Substitutions in a minibinder against an Aeromonas InsJ-like protein

The target is the insertion element IS150 protein InsJ-like helix-turn-helix domain-containing protein from Aeromonas.

Target sequence: MTTNEKVARRKLSLLELAKELNNVSKACKLIGYSRQQFYEIRRNYQTYGAEGLLDKLPGCKGAHPNRVAPEIEQAILDYSLTRPTQGPLRVAQELALQGINVSAGGVRGVWQRHDLLSKHDRLLRLEKTHREQTIELNDEQIRLLERFSPRLAP

Starting binder: HKKKKKRKKYKKLLKKLEKELERLKKENNKVLDEIDALEDKMEENKNSGDKELEEYLKERLEYLEEKAKKYFKEMEETMDKMFEVMDKLEELEQ

All structures and outcomes here come from computation, and none from experiment.

What does E18→R/E22→L/F72→L do to the starting design, our first parent? The candidate ranks worse. Binder E18 forms a salt bridge with target K26, whereas arginine puts two positive charges together, a plausible cost. The new L22 packs against target L30, and L72 keeps phenylalanine's partners, target Q93, A96 and L97, with a smaller side chain.

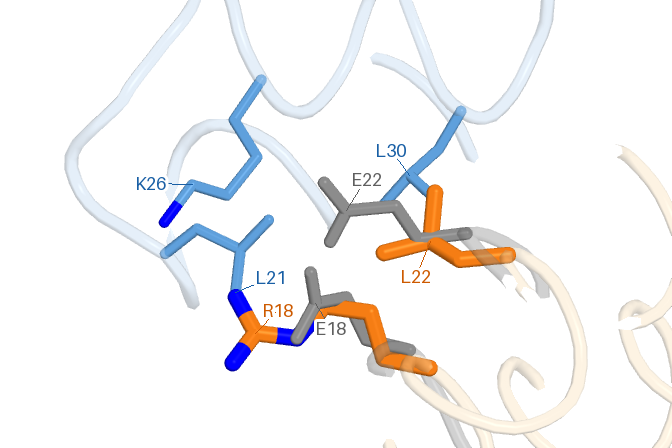
E18→R/E22→L beside target L21, K26 and L30, with old side chains gray, new ones orange and target residues blue. The close-ups each come from a single predicted structure, whose polar contacts are dashed; the text follows the consensus of the predictions, so the two can differ.

How does D33→W/D36→Q/F83→Y fare? It ranks worse than the parent. Both aspartates pair with target R90, and their neutral replacements give up those salt bridges. Tyrosine also loses phenylalanine's packing against target R10, S13 and I31, so either site could be responsible.

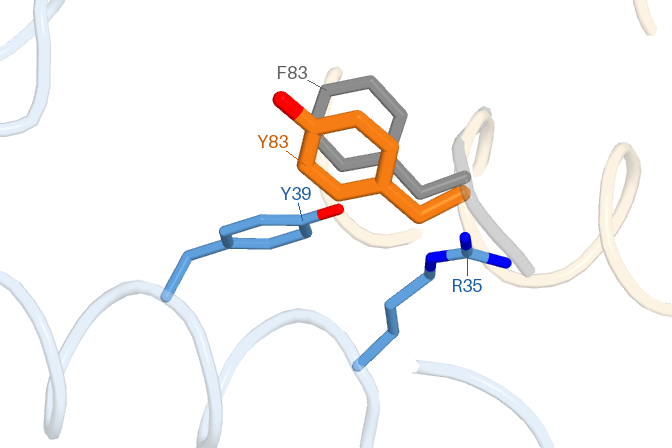
F83→Y near target R35 and Y39, with the parent laid onto the new pose.

What about K11→N/K25→H/F72→S? This candidate ranks far worse, with no reliable placement on the target. In the parent, K25 hydrogen-bonds to the backbone of target K29, F72 covers a largely nonpolar patch, and K11 only grazes the target. Serine may be too small and polar for that patch.

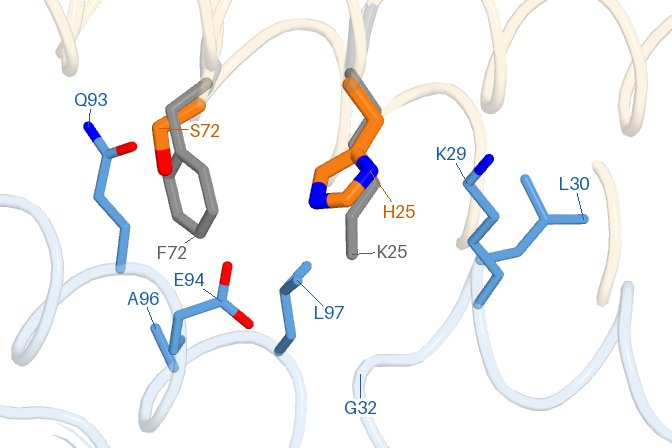
K25→H/F72→S laid onto the parent's pose, near target K29, Q93, A96 and L97.

Does L32→Y/D36→T/F83→D help? It ranks far worse, and the predicted complex is too uncertain to read. The substitutions replace a leucine lying against target L89 and R90, an acidic partner of that arginine, and a packed aromatic ring. Their effects cannot be separated.

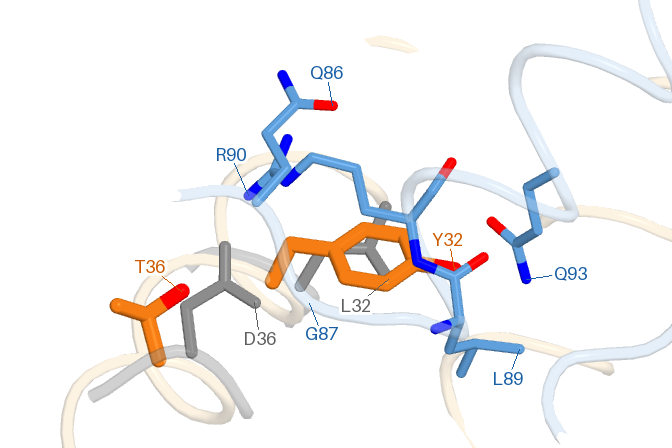
L32→Y/D36→T laid onto the parent's pose, near target G87, L89 and R90.

Where does E18→A/K25→Y/D33→T land? It ranks far worse than the parent. Alanine loses the salt bridge to target K26 and nearly all the nearby packing, while tyrosine drops the hydrogen bond to target K29. Threonine still hydrogen-bonds to target R90 but offers no opposite charge. These losses probably add up.

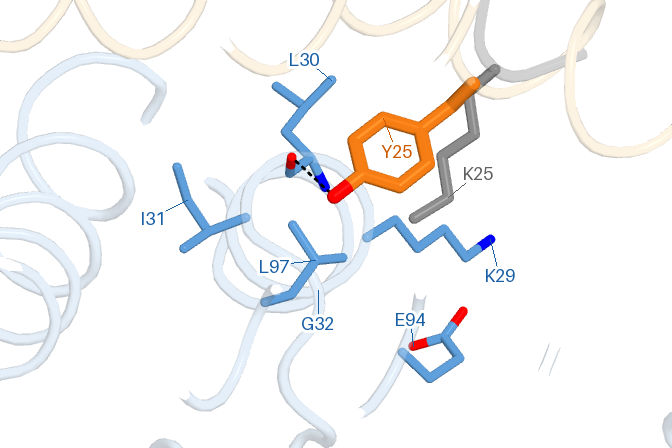
K25→Y among target K29, L30, E94 and L97.

What follows from R7→E/L14→P? The design ranks worse. Binder position 7 has no lasting contact either way, but proline loses leucine's packing against target E20. The binder shifts, and its L21 leaves target L30. Proline lacks the backbone hydrogen a helix needs, so it may distort the first helix.

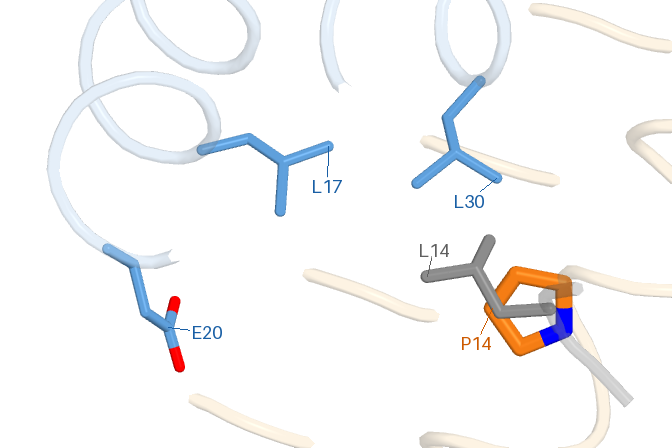
L14→P beside target L17, E20 and L30.

How does E22→M/D36→Y/M79→W compare? It ranks about the same, so the parent stays. Tyrosine trades the salt bridge with target R90 for packing along target Q86, G87 and P88 and a hydrogen bond to R122. Methionine reaches target L30, and tryptophan lies against target L17, L30 and I31 instead of L97. Added packing seems to offset lost charge pairing.

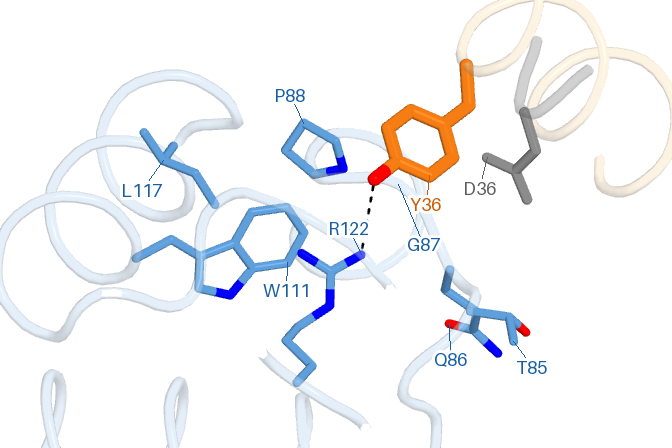
D36→Y with target Q86, G87, P88 and R122.

What happens with D36→E/M86→L? The candidate ranks better and becomes the parent. Glutamate, one carbon longer than aspartate, keeps the salt bridge to target R90 and the hydrogen bond to the G87 backbone while adding packing against the target's Q86–G87 loop. Leucine retains target E16 and L17 and also reaches E20. Both extend existing contacts, and either could explain the gain.

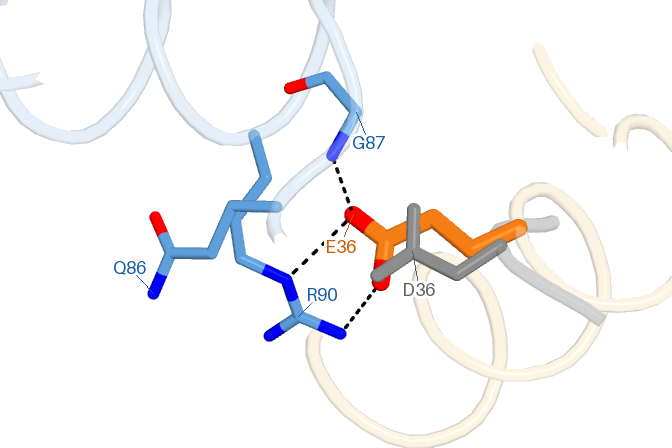
D36→E beside target Q86, G87 and R90.

And K11→I/E36→G? This pair ranks worse. Binder position 11 only brushes target E20 before and after. Glycine, however, gives up all of glutamate's contacts with the target loop and R90, and the binder shifts. It also tends to destabilize helices, making it the likelier cause.

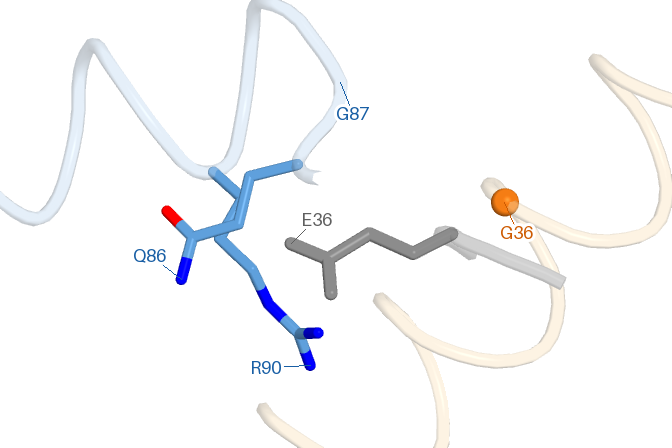
E36→G beside target Q86, G87 and R90.

Does I35→M/E39→N/F72→T improve on the parent? It ranks far worse, yielding no dependable model of the complex. The parent's I35 and E39 hardly meet the target, so suspicion falls on position 72, where a small polar residue replaces the ring covering target Q93, A96 and L97.

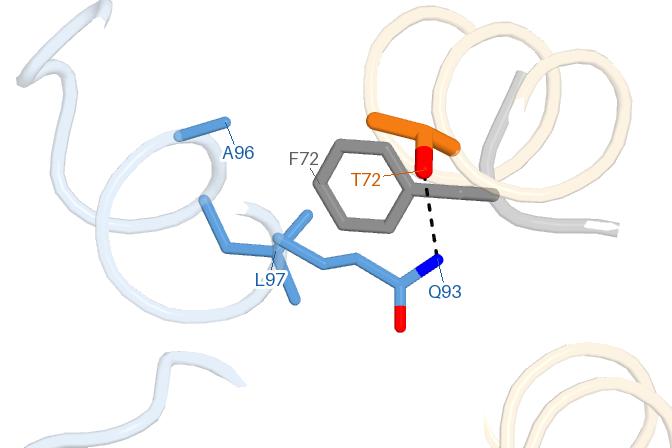
F72→T with target Q93, A96 and L97.

What comes of R7→N/E39→L/L86→Y? The ranking is essentially unchanged, and the parent stays. Asparagine loses a salt bridge that R7 now makes with target E20, tyrosine keeps only target L17, and leucine just skims target P88. The binder shifts and its E65 pairs with target R108, which may compensate.

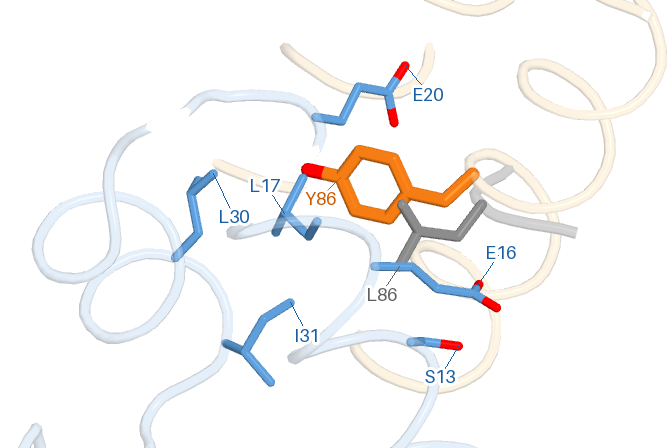
L86→Y among target S13, E16, L17 and E20.

How about F72→V/E76→Q/M79→R? The result ranks far worse. Valine touches target Q93 but no longer A96 or L97, and position 76 remains peripheral. Arginine hydrogen-bonds to the backbone of target A96 and L97, yet brings positive charge near target R10. Lost packing and repulsion are both plausible costs.

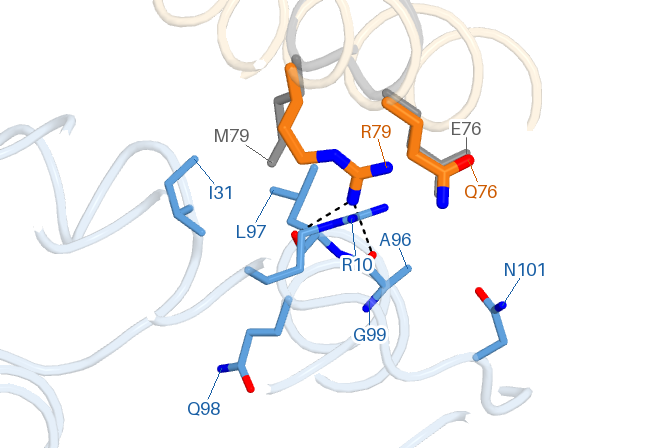
E76→Q/M79→R near target R10, A96, L97 and N101.

What is the effect of N29→L/L32→W? The candidate ranks far worse and cannot be placed with confidence. Leucine cannot reproduce asparagine's side-chain hydrogen bond to target R90, and tryptophan may be too bulky for the space against target L89 and R90, as the earlier tyrosine may have been.

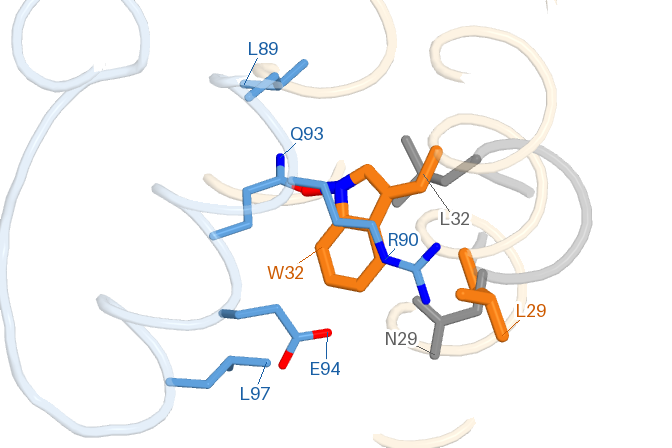
N29→L/L32→W beside target L89, R90 and Q93.

Where does K5→R/F83→D/E90→R come out? It ranks better, and all three substitutions carry forward. Aspartate forms a salt bridge with target R10 and a hydrogen bond to S13, residues that phenylalanine only packed against. Binder R90 removes a negative charge beside target E16 and packs against it and L12, while binder R5 makes no lasting contact. F83→D also appeared in a far worse candidate, which suggests that its companions or its parent mattered there.

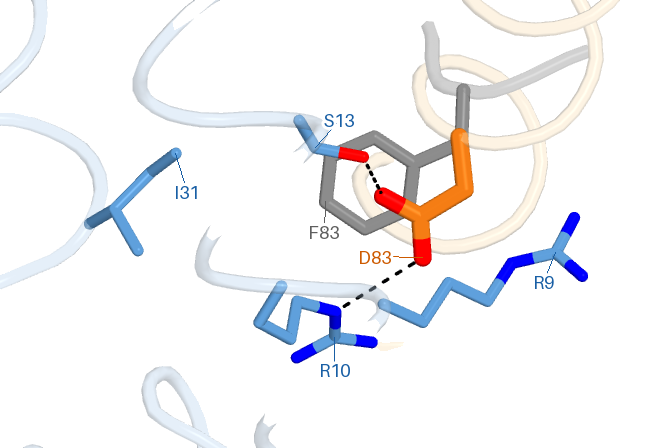
F83→D among target R9, R10, S13 and I31.

What does E20→K/K58→R/K69→Q bring? It ranks about level with the parent and is not kept. Binder positions 20 and 58 stay out of steady contact. Glutamine gains a hydrogen bond to target Q93, with no evident benefit.

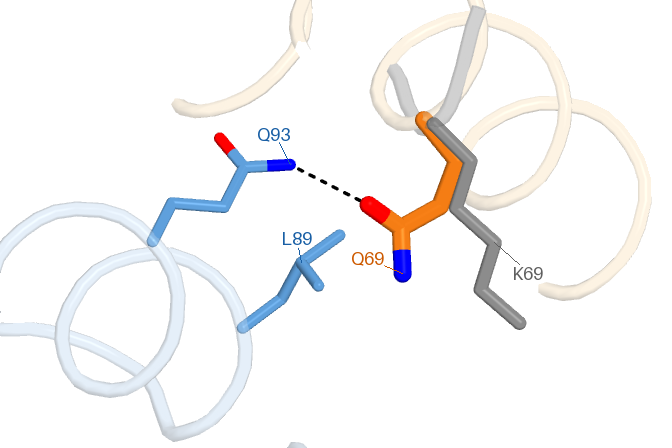
K69→Q near target L89 and Q93.

How does K25→T/F72→L/E76→D do? This candidate ranks worse. Threonine loses lysine's hydrogen bonds to the backbone of target K29 and L30 and its salt bridge with target E94. Leucine keeps the ring's partners, and aspartate preserves salt bridges to target K6 and R10. The lost lysine is the clearest suspect, though the smaller residue at 72 may contribute.

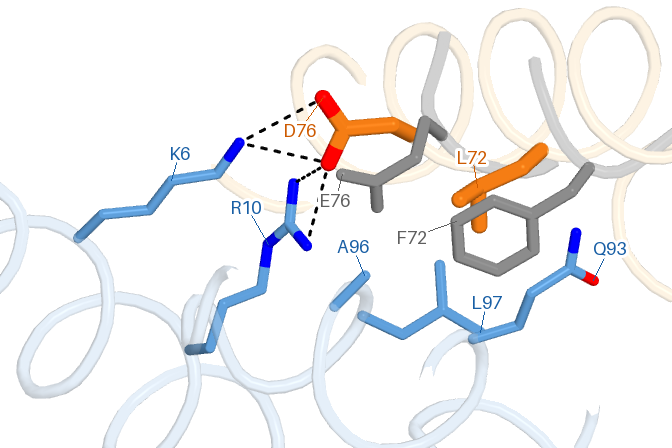
F72→L/E76→D with target K6, R10, Q93, A96 and L97.

And K11→R/D87→E? The two designs rank about equally, so the parent stays. Each substitution keeps its charge and its salt bridge, position 11 with target E20 and position 87 with target R9. Charge seems to matter more here than exact shape.

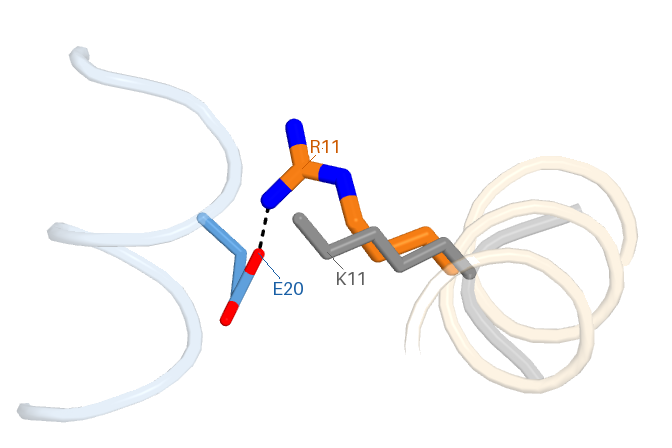
K11→R beside target E20.

What happens with E18→V/N29→E/E84→D? It ranks better and replaces the parent. Binder E29 turns a hydrogen bond with target R90 into a salt bridge, despite lying near target E94, and binder D84 gains one with target R9. Valine keeps packing against target L30 but gives up target L21 and K26. The new charge pairs may outweigh those losses.

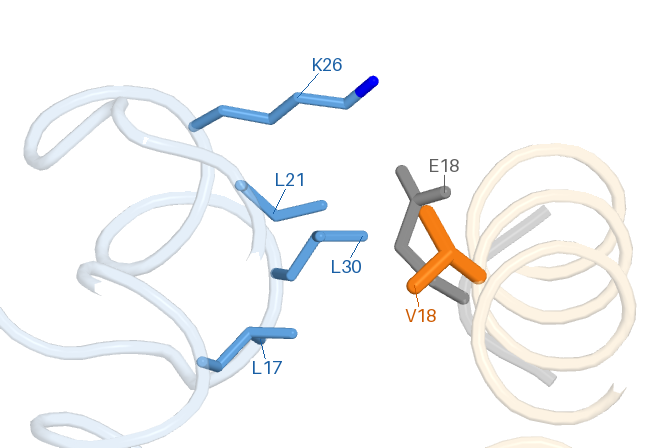
E18→V among target L17, L21, K26 and L30.

The best design carries K5→R/E18→V/N29→E/D36→E/F83→D/E84→D/M86→L/E90→R. It ranks far better than the start, and its interface is predicted with confidence.

Final binder: HKKKRKRKKYKKLLKKLVKELERLKKENEKVLDEIEALEDKMEENKNSGDKELEEYLKERLEYLEEKAKKYFKEMEETMDKMDDVLDKLRELEQ

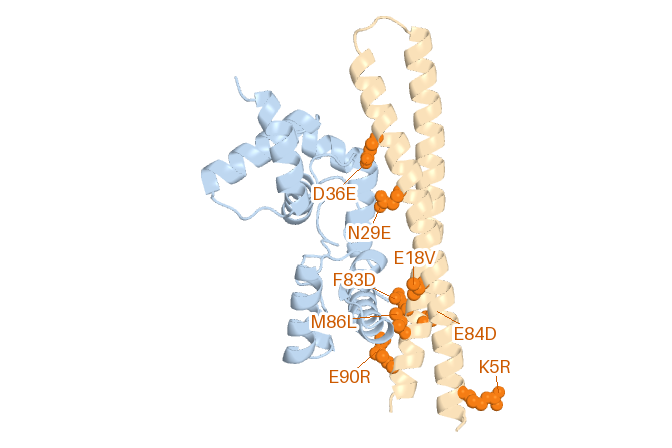
The final complex, with the target pale blue, the binder pale orange and side chains that differ from the start as orange spheres.

Because substitutions always come in groups, the preferences of single positions are inferences. The predictions favor a nonpolar center, with binder F72 over target Q93, A96 and L97, and binder L32 against target L89 and R90. Binder L14, V18, L21, M79, M82 and L86 extend that packing across target L17, L30 and I31.

Around the center, they favor matching charges. Acids at binder 29, 33 and 36 surround target R90, and those at 80, 83, 84 and 87 meet target K6, R9 and R10. Positive residues at binder 11 and 90 suit target E20 and E16, and lysine at 25 reaches the target backbone. The predictions disfavor smaller residues at binder 72, bulky aromatics at 32, replacing the lysine at 25, arginine at 18 or 79, and helix-breaking residues at 14 or 36.